The binder covers a surface of the Lidleunavirus tail protein formed mostly by two loop regions and the edge of a helix, where exposed hydrophobic side chains lie among acidic ones. No experimental measurements are used, so all structures and binding effects are computational predictions.

Target sequence: MAVAEDIQQDIVAWILEHKSNPLFLNELDEEQVYSYGVPRNVNGNKLNKIIILIREIAIQPNLYGSNQAQEEVATAQVQFFYPNESDVSPLTDDDGSPVYYDYYRDIEKPILDYLHEKKGWSRTLGGGHDLAPDTEQIYSTYHIHTSINYL

Starting binder sequence: GPSPAEREPAKPELFALLEELARKGENTTAAEMERIFEVYKTAMPSNAELQAFVNSLKASGKHSDEQISFLKRAIYVIAKNFMRWQKANGLQ

The two are predicted to dock like this:
């Protein structure tokens, strides 16, 4: 199915377009955006790269009182995996805490907003960051959906 | 790596570019970001030098809190990109 691949290509396009932005982080790499699965030999911690993984969850008919769907609702999962290496921030804020980039503000939200505003994907679930016990990567998971018109 | 004779003149240039980055924020161009990164690679500022610069800029009162916040995040990103560049080129 092309849904996950379409989202992959859209995210790759976003990354390529934004490489010139002042807050662009080189860990974000268009070559590390995957559909359906990450190859077993790919490790974001070893590469020092953010891994983005897209999976199709469901395609469901959307019936409007007729006996045949005129559109389908596609739901996909987008996951962000971050390298777990220790970083030393060069700067502190006024309260003495280190200044870091914000995974949601700087990476996830811009990409999800792009998918929403330019490609019609709406967020239904997501956010929060947790630790993957197998890889020790911090990750987040989002579910997004859109209508697919057959006409 | 850059010699002290190369590094020291690059530092005032870097800090001037970083002040302009704070003023322009998101309007900073790709060419300006490339220049900042090239000068950063030569200047190799210490964390203490970066902190002192940001503190002096804040103390000047010439920049909004939003501009200073943007600059801090941009410096973090630039420094992190430099560290990744060093790893990719076998320089650490």
């Amino acid at each position: 199915m092309a849904v996950a691949e379409d989202i992959q290509q859209d995210i790759v396009a976003w990354i390529l377009e934004h490489k010139s932005n002042p807050l662009f982080l080189n860990e974000l790499d268009e070559e590390q955006v995957y559909s359906y699965g990450v190859p077993r030999n790919v490790n974001g911690n070893k590469l020092n790269k953010i891994i983005i993984l897209i999976r199709e969850i469901a395609i469901q008919p959307n019936l409007y009182g007729s006996n045949q769907a005129q559109e389908e609702v596609a739901t996909a999962q987008v996951q962000f995996f971050y390298p777990n290496e220790s970083d030393v921030s060069p700067l502190t804020d006024d309260d003495g805490s280190p200044v870091y980039y914000d995974y949601y503000r700087d990476i996830e939200k811009p990409i999800l907003d792009y998918l929403h505003e330019k490609k019609g994907w709406s967020r239904t679930l997501g956010g929060g960051h947790d630790l993957a016990p197998d890889t020790e990567q911090i990750y987040s998971t989002y579910h997004i959906h859109t209508s697919i018109n057959y006409l | 790596g850059p010699s002290p004779a190369e590094r020291e003149p690059a530092k005032p240039e870097l800090f001037a570019l970083l002040e302009e980055l704070a003023r322009k924020g998101e309007n900073t161009t790709a060419a300006e970001m490339e220049r900042i990164f090239e000068v950063y690679k030569t200047a190799m500022p210490s964390n203490a030098e970066l902190q002192a610069f940001v503190n002096s800029l804040k103390a000047s009162g010439k920049h909004s809190d939003e501009q200073i916040s943007f600059l801090k995040r941009a410096i973090y990103v630039i420094a992190k990109n430099f560290m990744r560049w060093q790893k990719a080129n076998g320089l650490q």

In the starting design, a 92-residue minibinder, helix 4 supplies most of the contacts, reaching both the target's S20–E27 loop and its D87–D102 stretch. Each trial makes substitutions in the parent, the best design so far. Residues belong to the binder unless assigned to the target.

## Trial 1

Carrying Y76P and K80Y, the design is probably a weaker binder than the parent. In the parent's helix 4, Y76 packs against target S89, Y100 and Y101, while K80 forms salt bridges with target E27 and D87. The variant cannot be placed reliably on the target. Proline removes the aromatic ring and a backbone hydrogen-bond donor, so it may disrupt both packing and helix.

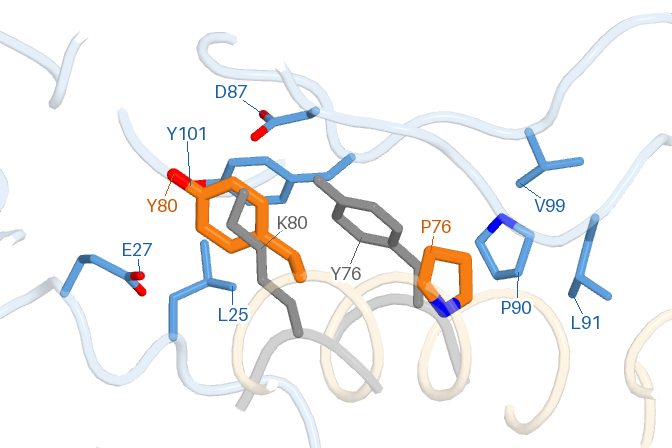
Y76P and K80Y near target E27, D87, L91 and Y101, with old side chains gray, new ones orange and target residues blue, as in all close-ups. Throughout, dashed lines are the polar contacts of just the one model drawn; the text counts only contacts that most of the models share.

## Trial 2

Computed binding is tighter for M33P, F70M and K80Y. In helix 2, P33 adds target N21 and L23 to the P22 contact that methionine made. In helix 4, M70 gives up phenylalanine's packing on target P22 and L23, and Y80 trades its salt bridges for packing on target E27 and a hydrogen bond to target N48. The whole binder also shifts, so no single substitution can be credited. This variant becomes the parent.

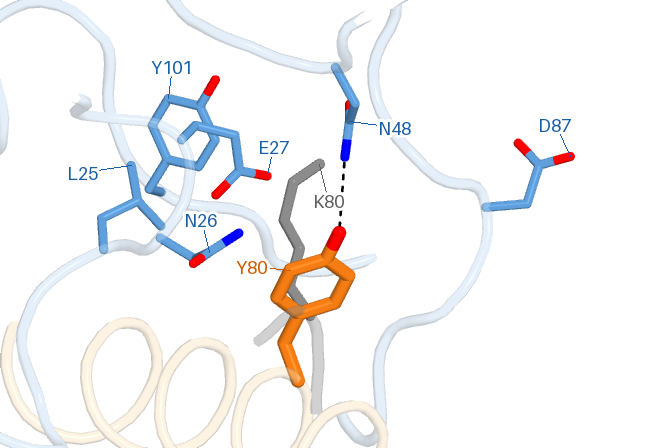
K80Y beside target E27, N48 and D87.

## Trial 3

With A30L, A43S and Y80L, predicted affinity goes up. In helix 2, L30 just reaches target N21 and L23, while position 43 stays off the interface. L80 leaves target E27 and N48 to rest against target D87, and R84 gains salt bridges with target E27 and D87. The smaller leucine may give the arginine room to reach these acids. All three substitutions are carried forward.

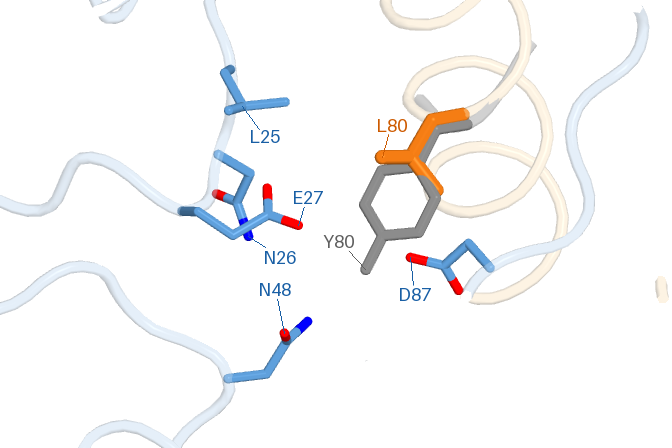
Y80L near target E27, N48 and D87.

## Trial 4

Carrying K72R, I78V and L80F, all in helix 4, the design is expected to bind far more weakly than the parent. R72 retains packing on target L91 and V99, but its salt bridge moves from target D93 to D94. V78 keeps isoleucine's contact with target L23. F80 turns toward target E27 and N48, as tyrosine did, and R84 loses its bridge to target D87. A ring here may hinder R84, although the other substitutions could contribute.

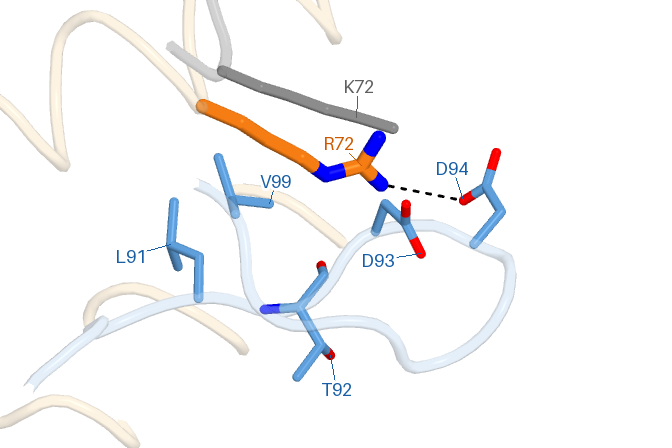
K72R among target L91, D93, D94 and V99.

## Trial 5

For K72H, R73D and M83Y, computed binding is much weaker, with no dependable bound arrangement. The parent's K72 and R73 pair with target D93 and D106, respectively, whereas M83 only grazes target D87. Histidine is mostly uncharged and aspartate is negative, so helix 4 probably loses its charge match with this acidic surface.

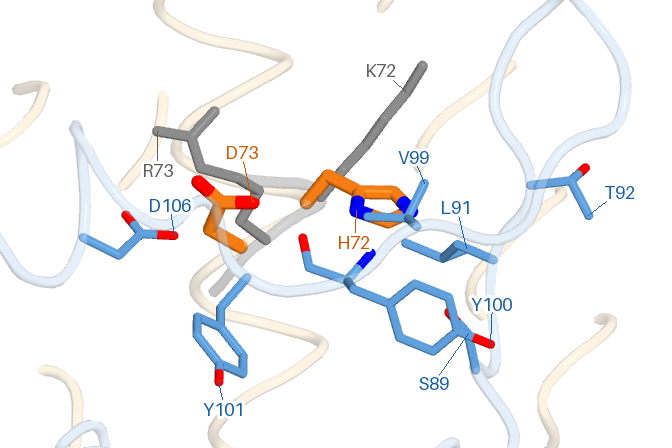
K72H and R73D, overlaid on the parent's pose, near target L91, V99, Y101 and D106.

## Trial 6

With P33M and N81R, predicted affinity falls sharply. M33 keeps proline's contact with target P22 but not N21. In helix 4, N81 had hydrogen-bonded to the backbone of target P22 and F24, while R81 merely brushes target N26. The binder shifts, and F37 and V77 come away from target P22 and L23. Asparagine's short amide may anchor this loop in a way that the long arginine cannot.

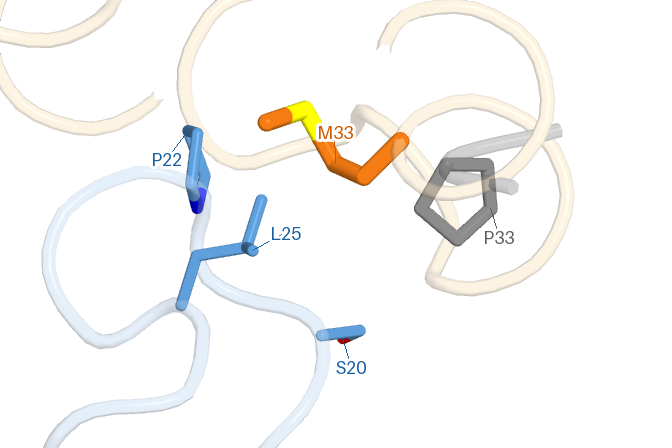
P33M near target S20, P22 and L25, with the parent overlaid on the new pose.

## Trial 7

Carrying L30A and M70F, the design probably binds about as well as the parent. A30 retains a faint contact with target N21 and loses that with L23. F70 lightly touches target L23, where methionine had no persistent contact. Both positions appear peripheral, although opposing effects could cancel. The parent is retained.

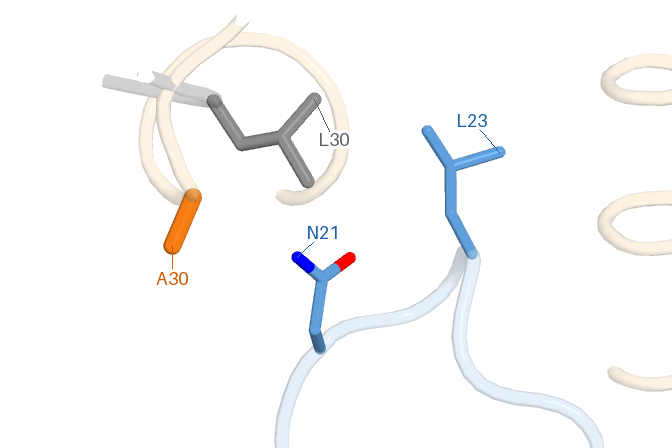
L30A beside target N21 and L23.

## Trial 8

Computed binding is tighter for P33M and M83K. M33 now packs against target N21 and L23, where proline met N21 and P22. K83, like the methionine before it, only skims target D87, though its positive charge may suit the acidic surroundings. Because P33M is tolerated here, N81R becomes the likelier cause of the loss in trial 6. This variant is the new parent.

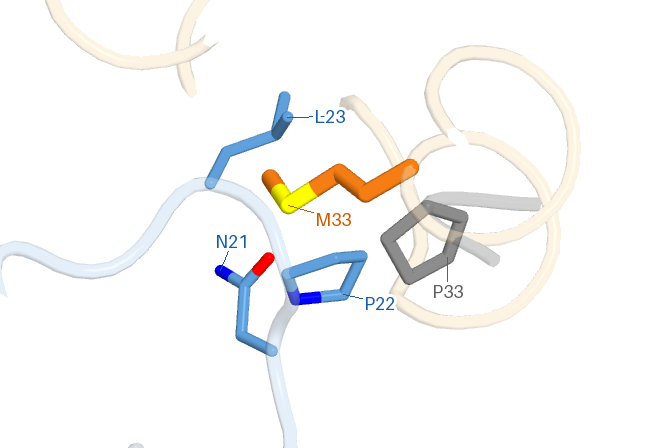
P33M against target N21, P22 and L23.

## Trial 9

With F37M, N47R and L80V, predicted affinity drops steeply. In helix 2, F37 packs on target P22, but M37 only grazes P22 and L23. In helix 3, R47 preserves asparagine's contact with target P90, while V80 nearly loses leucine's contact with target D87. Thinner packing at positions 37 and 80 is a plausible cause, and valine also favors helices less than leucine does.

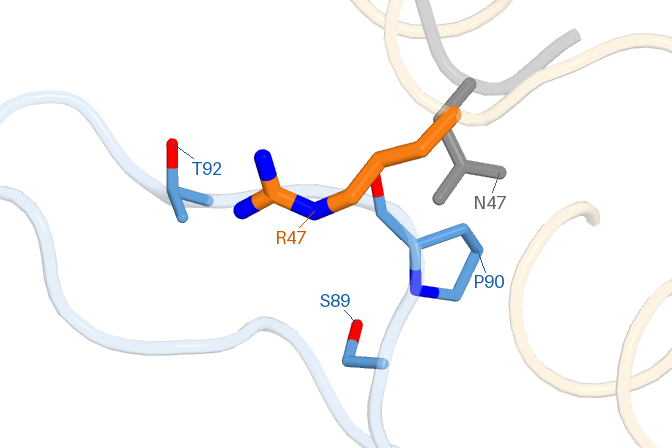
N47R beside target S89, P90 and T92.

## Trial 10

Carrying L50D, Y76P and N81R, the design is modelled as a far weaker binder. In helix 3, D50 abandons leucine's packing on target P90 and scarcely reaches L91. P76 loses the tyrosine's contacts with target S89, Y100 and Y101, and R81 exchanges backbone hydrogen bonds for packing on target N26. The binder shifts and helix 2 sheds contacts, suggesting that its hold on both loop regions suffers.

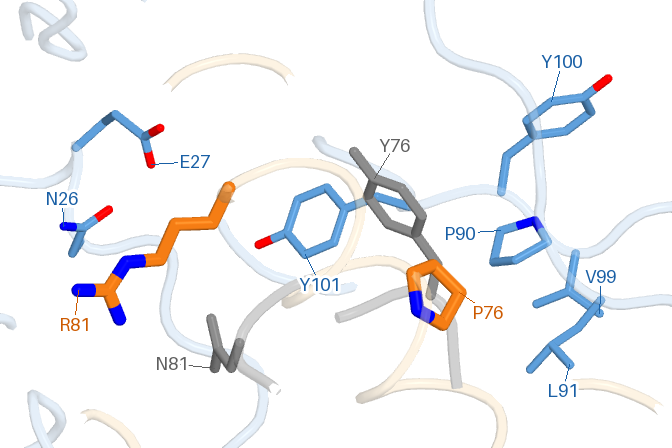
Y76P and N81R with target N26, L91, Y100 and Y101.

## Trial 11

For L30P and N81D, computed binding is much weaker. Position 30 moves from target N21 to S20. D81 hydrogen-bonds to target N26 instead of the P22 and F24 backbone, and M33, E34 and F37 all lose contacts with that loop. Aspartate matches asparagine in size but cannot donate a side-chain hydrogen bond, which may explain the loss. Proline could also disturb helix 2.

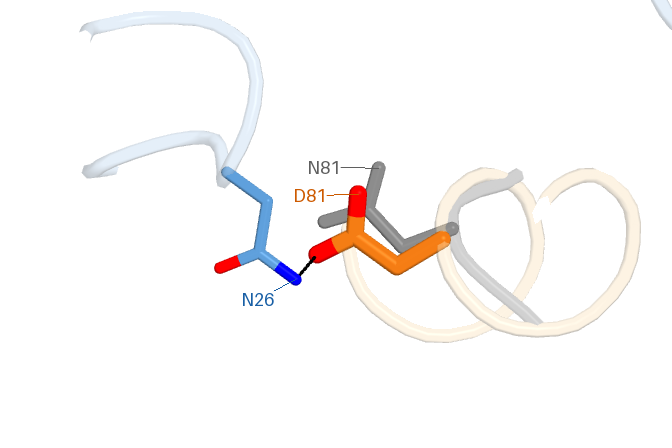
N81D beside target N26, with the parent overlaid on the new pose.

## Trial 12

With L30A, H63Y and L80K, predicted affinity goes down markedly. A30 loses leucine's contact with target N21, and loop position 63 stays clear of the target. K80 forms salt bridges with target E27, E85 and D87, so the contacts do not readily explain the result. Exposed salt bridges may fail to repay the cost of displacing water.

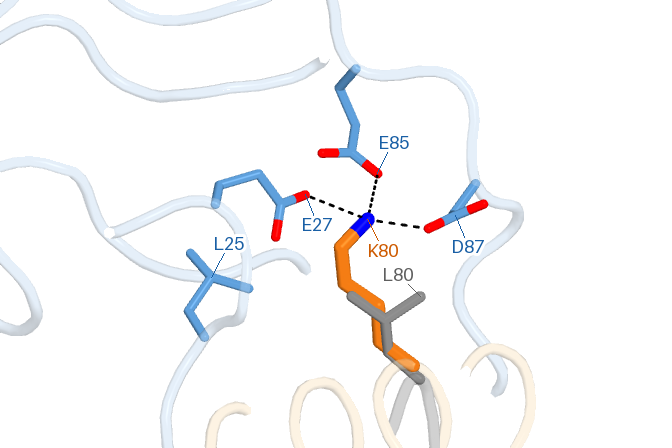
L80K among target L25, E27, E85 and D87.

## Trial 13

Carrying E66Q, Y76H and I78Q, the design probably binds far more weakly than the parent, and its position on the target is uncertain. These helix 4 substitutions remove the charge that pairs E66 with target R105, shrink the ring lying against target Y100 and Y101, and put a polar group where I78 meets target L23. Any of these could be responsible.

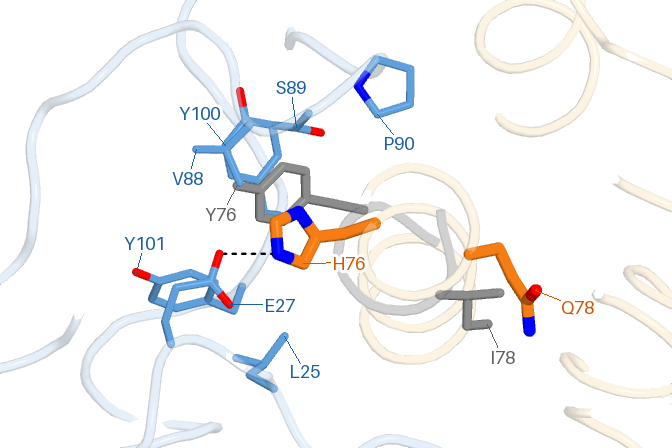
Y76H and I78Q near target L25, P90, Y100 and Y101.

## Trial 14

Computed binding is much weaker for Q51Y, K72N and A79L, and no trustworthy complex emerges. In the parent, Q51 of helix 3 packs on target L91 and hydrogen-bonds to the target T92 backbone, while A79 of helix 4 sits against target P90. Larger residues may crowd this loop, and N72 lacks the length and charge with which lysine reaches target D93.

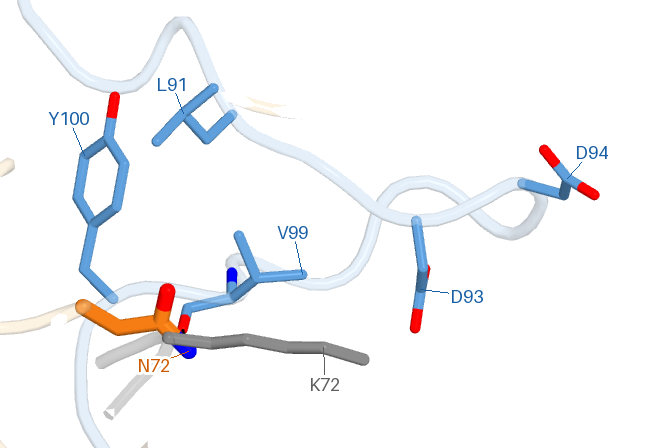
K72N near target L91, D93, D94 and V99.

## Trial 15

With L21M, L50R and K58R, predicted affinity goes down. Position 21 in helix 1 still only brushes target L23, and R58 in helix 3 keeps the salt bridge to target D94. R50 loses leucine's packing on target P90 and only skims V88, S89 and L91. Since N47 also leaves target P90, disrupted packing around this proline is the most evident explanation.

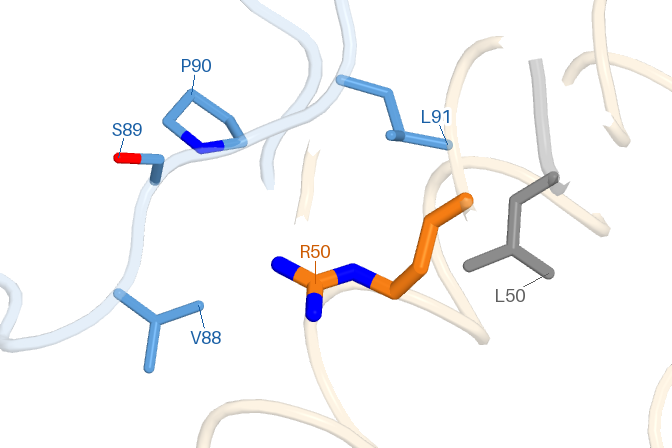
L50R beside target V88, S89, P90 and L91.

## Trial 16

Carrying L30M, E34L and N47M, the design is probably a weaker binder than the parent. Each position keeps its partner: M30 contacts target N21, L34 target P22 and M47 target P90. The contacts leave the decline unexplained, but greater hydrophobicity at these positions brings no predicted gain in this combination.

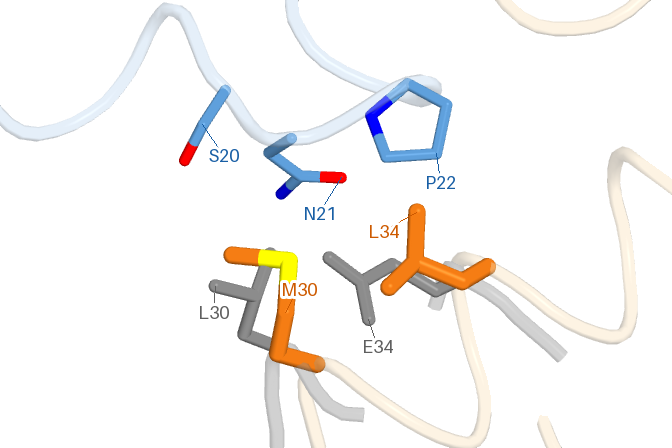
L30M and E34L beside target S20, N21 and P22.

## Trial 17

For L30V, E66D and A79I, computed binding is far weaker, and the binder has no reliable placement. The first two substitutions shorten side chains that reach target N21 and R105, respectively. The third puts a branched residue where alanine meets target P90. As in trial 14, enlarging position 79 may prevent close approach, though neither trial tests it alone.

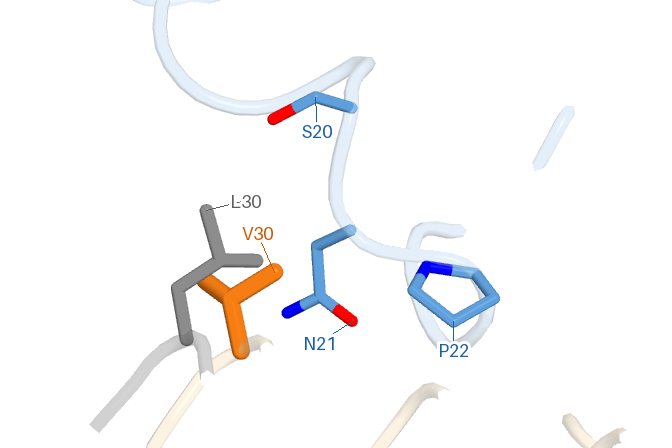
L30V near target S20, N21 and P22.

## Final design

The best design is the trial 8 variant, which has a confidently modelled interface and is predicted to bind far better than the starting design. Its net substitutions are A30L, A43S, F70M, K80L and M83K.

Final binder sequence: GPSPAEREPAKPELFALLEELARKGENTTLAEMERIFEVYKTSMPSNAELQAFVNSLKASGKHSDEQISMLKRAIYVIALNFKRWQKANGLQ

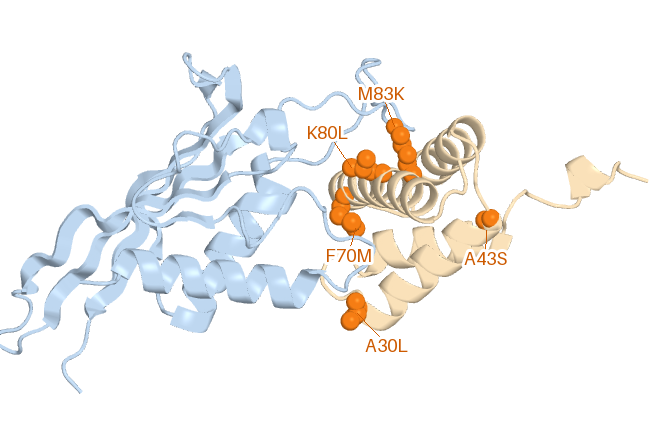
The final complex, with the target pale blue, the binder pale orange and side chains that differ from the start as orange spheres.

## What the predictions favor

Because every trial combines substitutions, preferences at single positions are inferences. At the target's N21–L25 segment, the predictions favor hydrophobic packing from M33, F37, V77 and I78, together with a neutral amide at position 81 that hydrogen-bonds to the backbone. Around target P90 and L91, they favor nonpolar L50, V54 and I75, the hydrogen-bonding Q51 and a small residue at position 79. The large aromatic Y76 covers target Y100 and Y101.

Charges are best kept complementary: K58, K72, R73 and R84 face target D94, D93, D106 and E27, respectively, and E66 faces target R105. Position 80 fares best with leucine, despite the acids nearby. The predictions argue against proline at 76, charge at 50 or 81, bulk at 79, and neutralizing or reversing the charges at 72 and 73.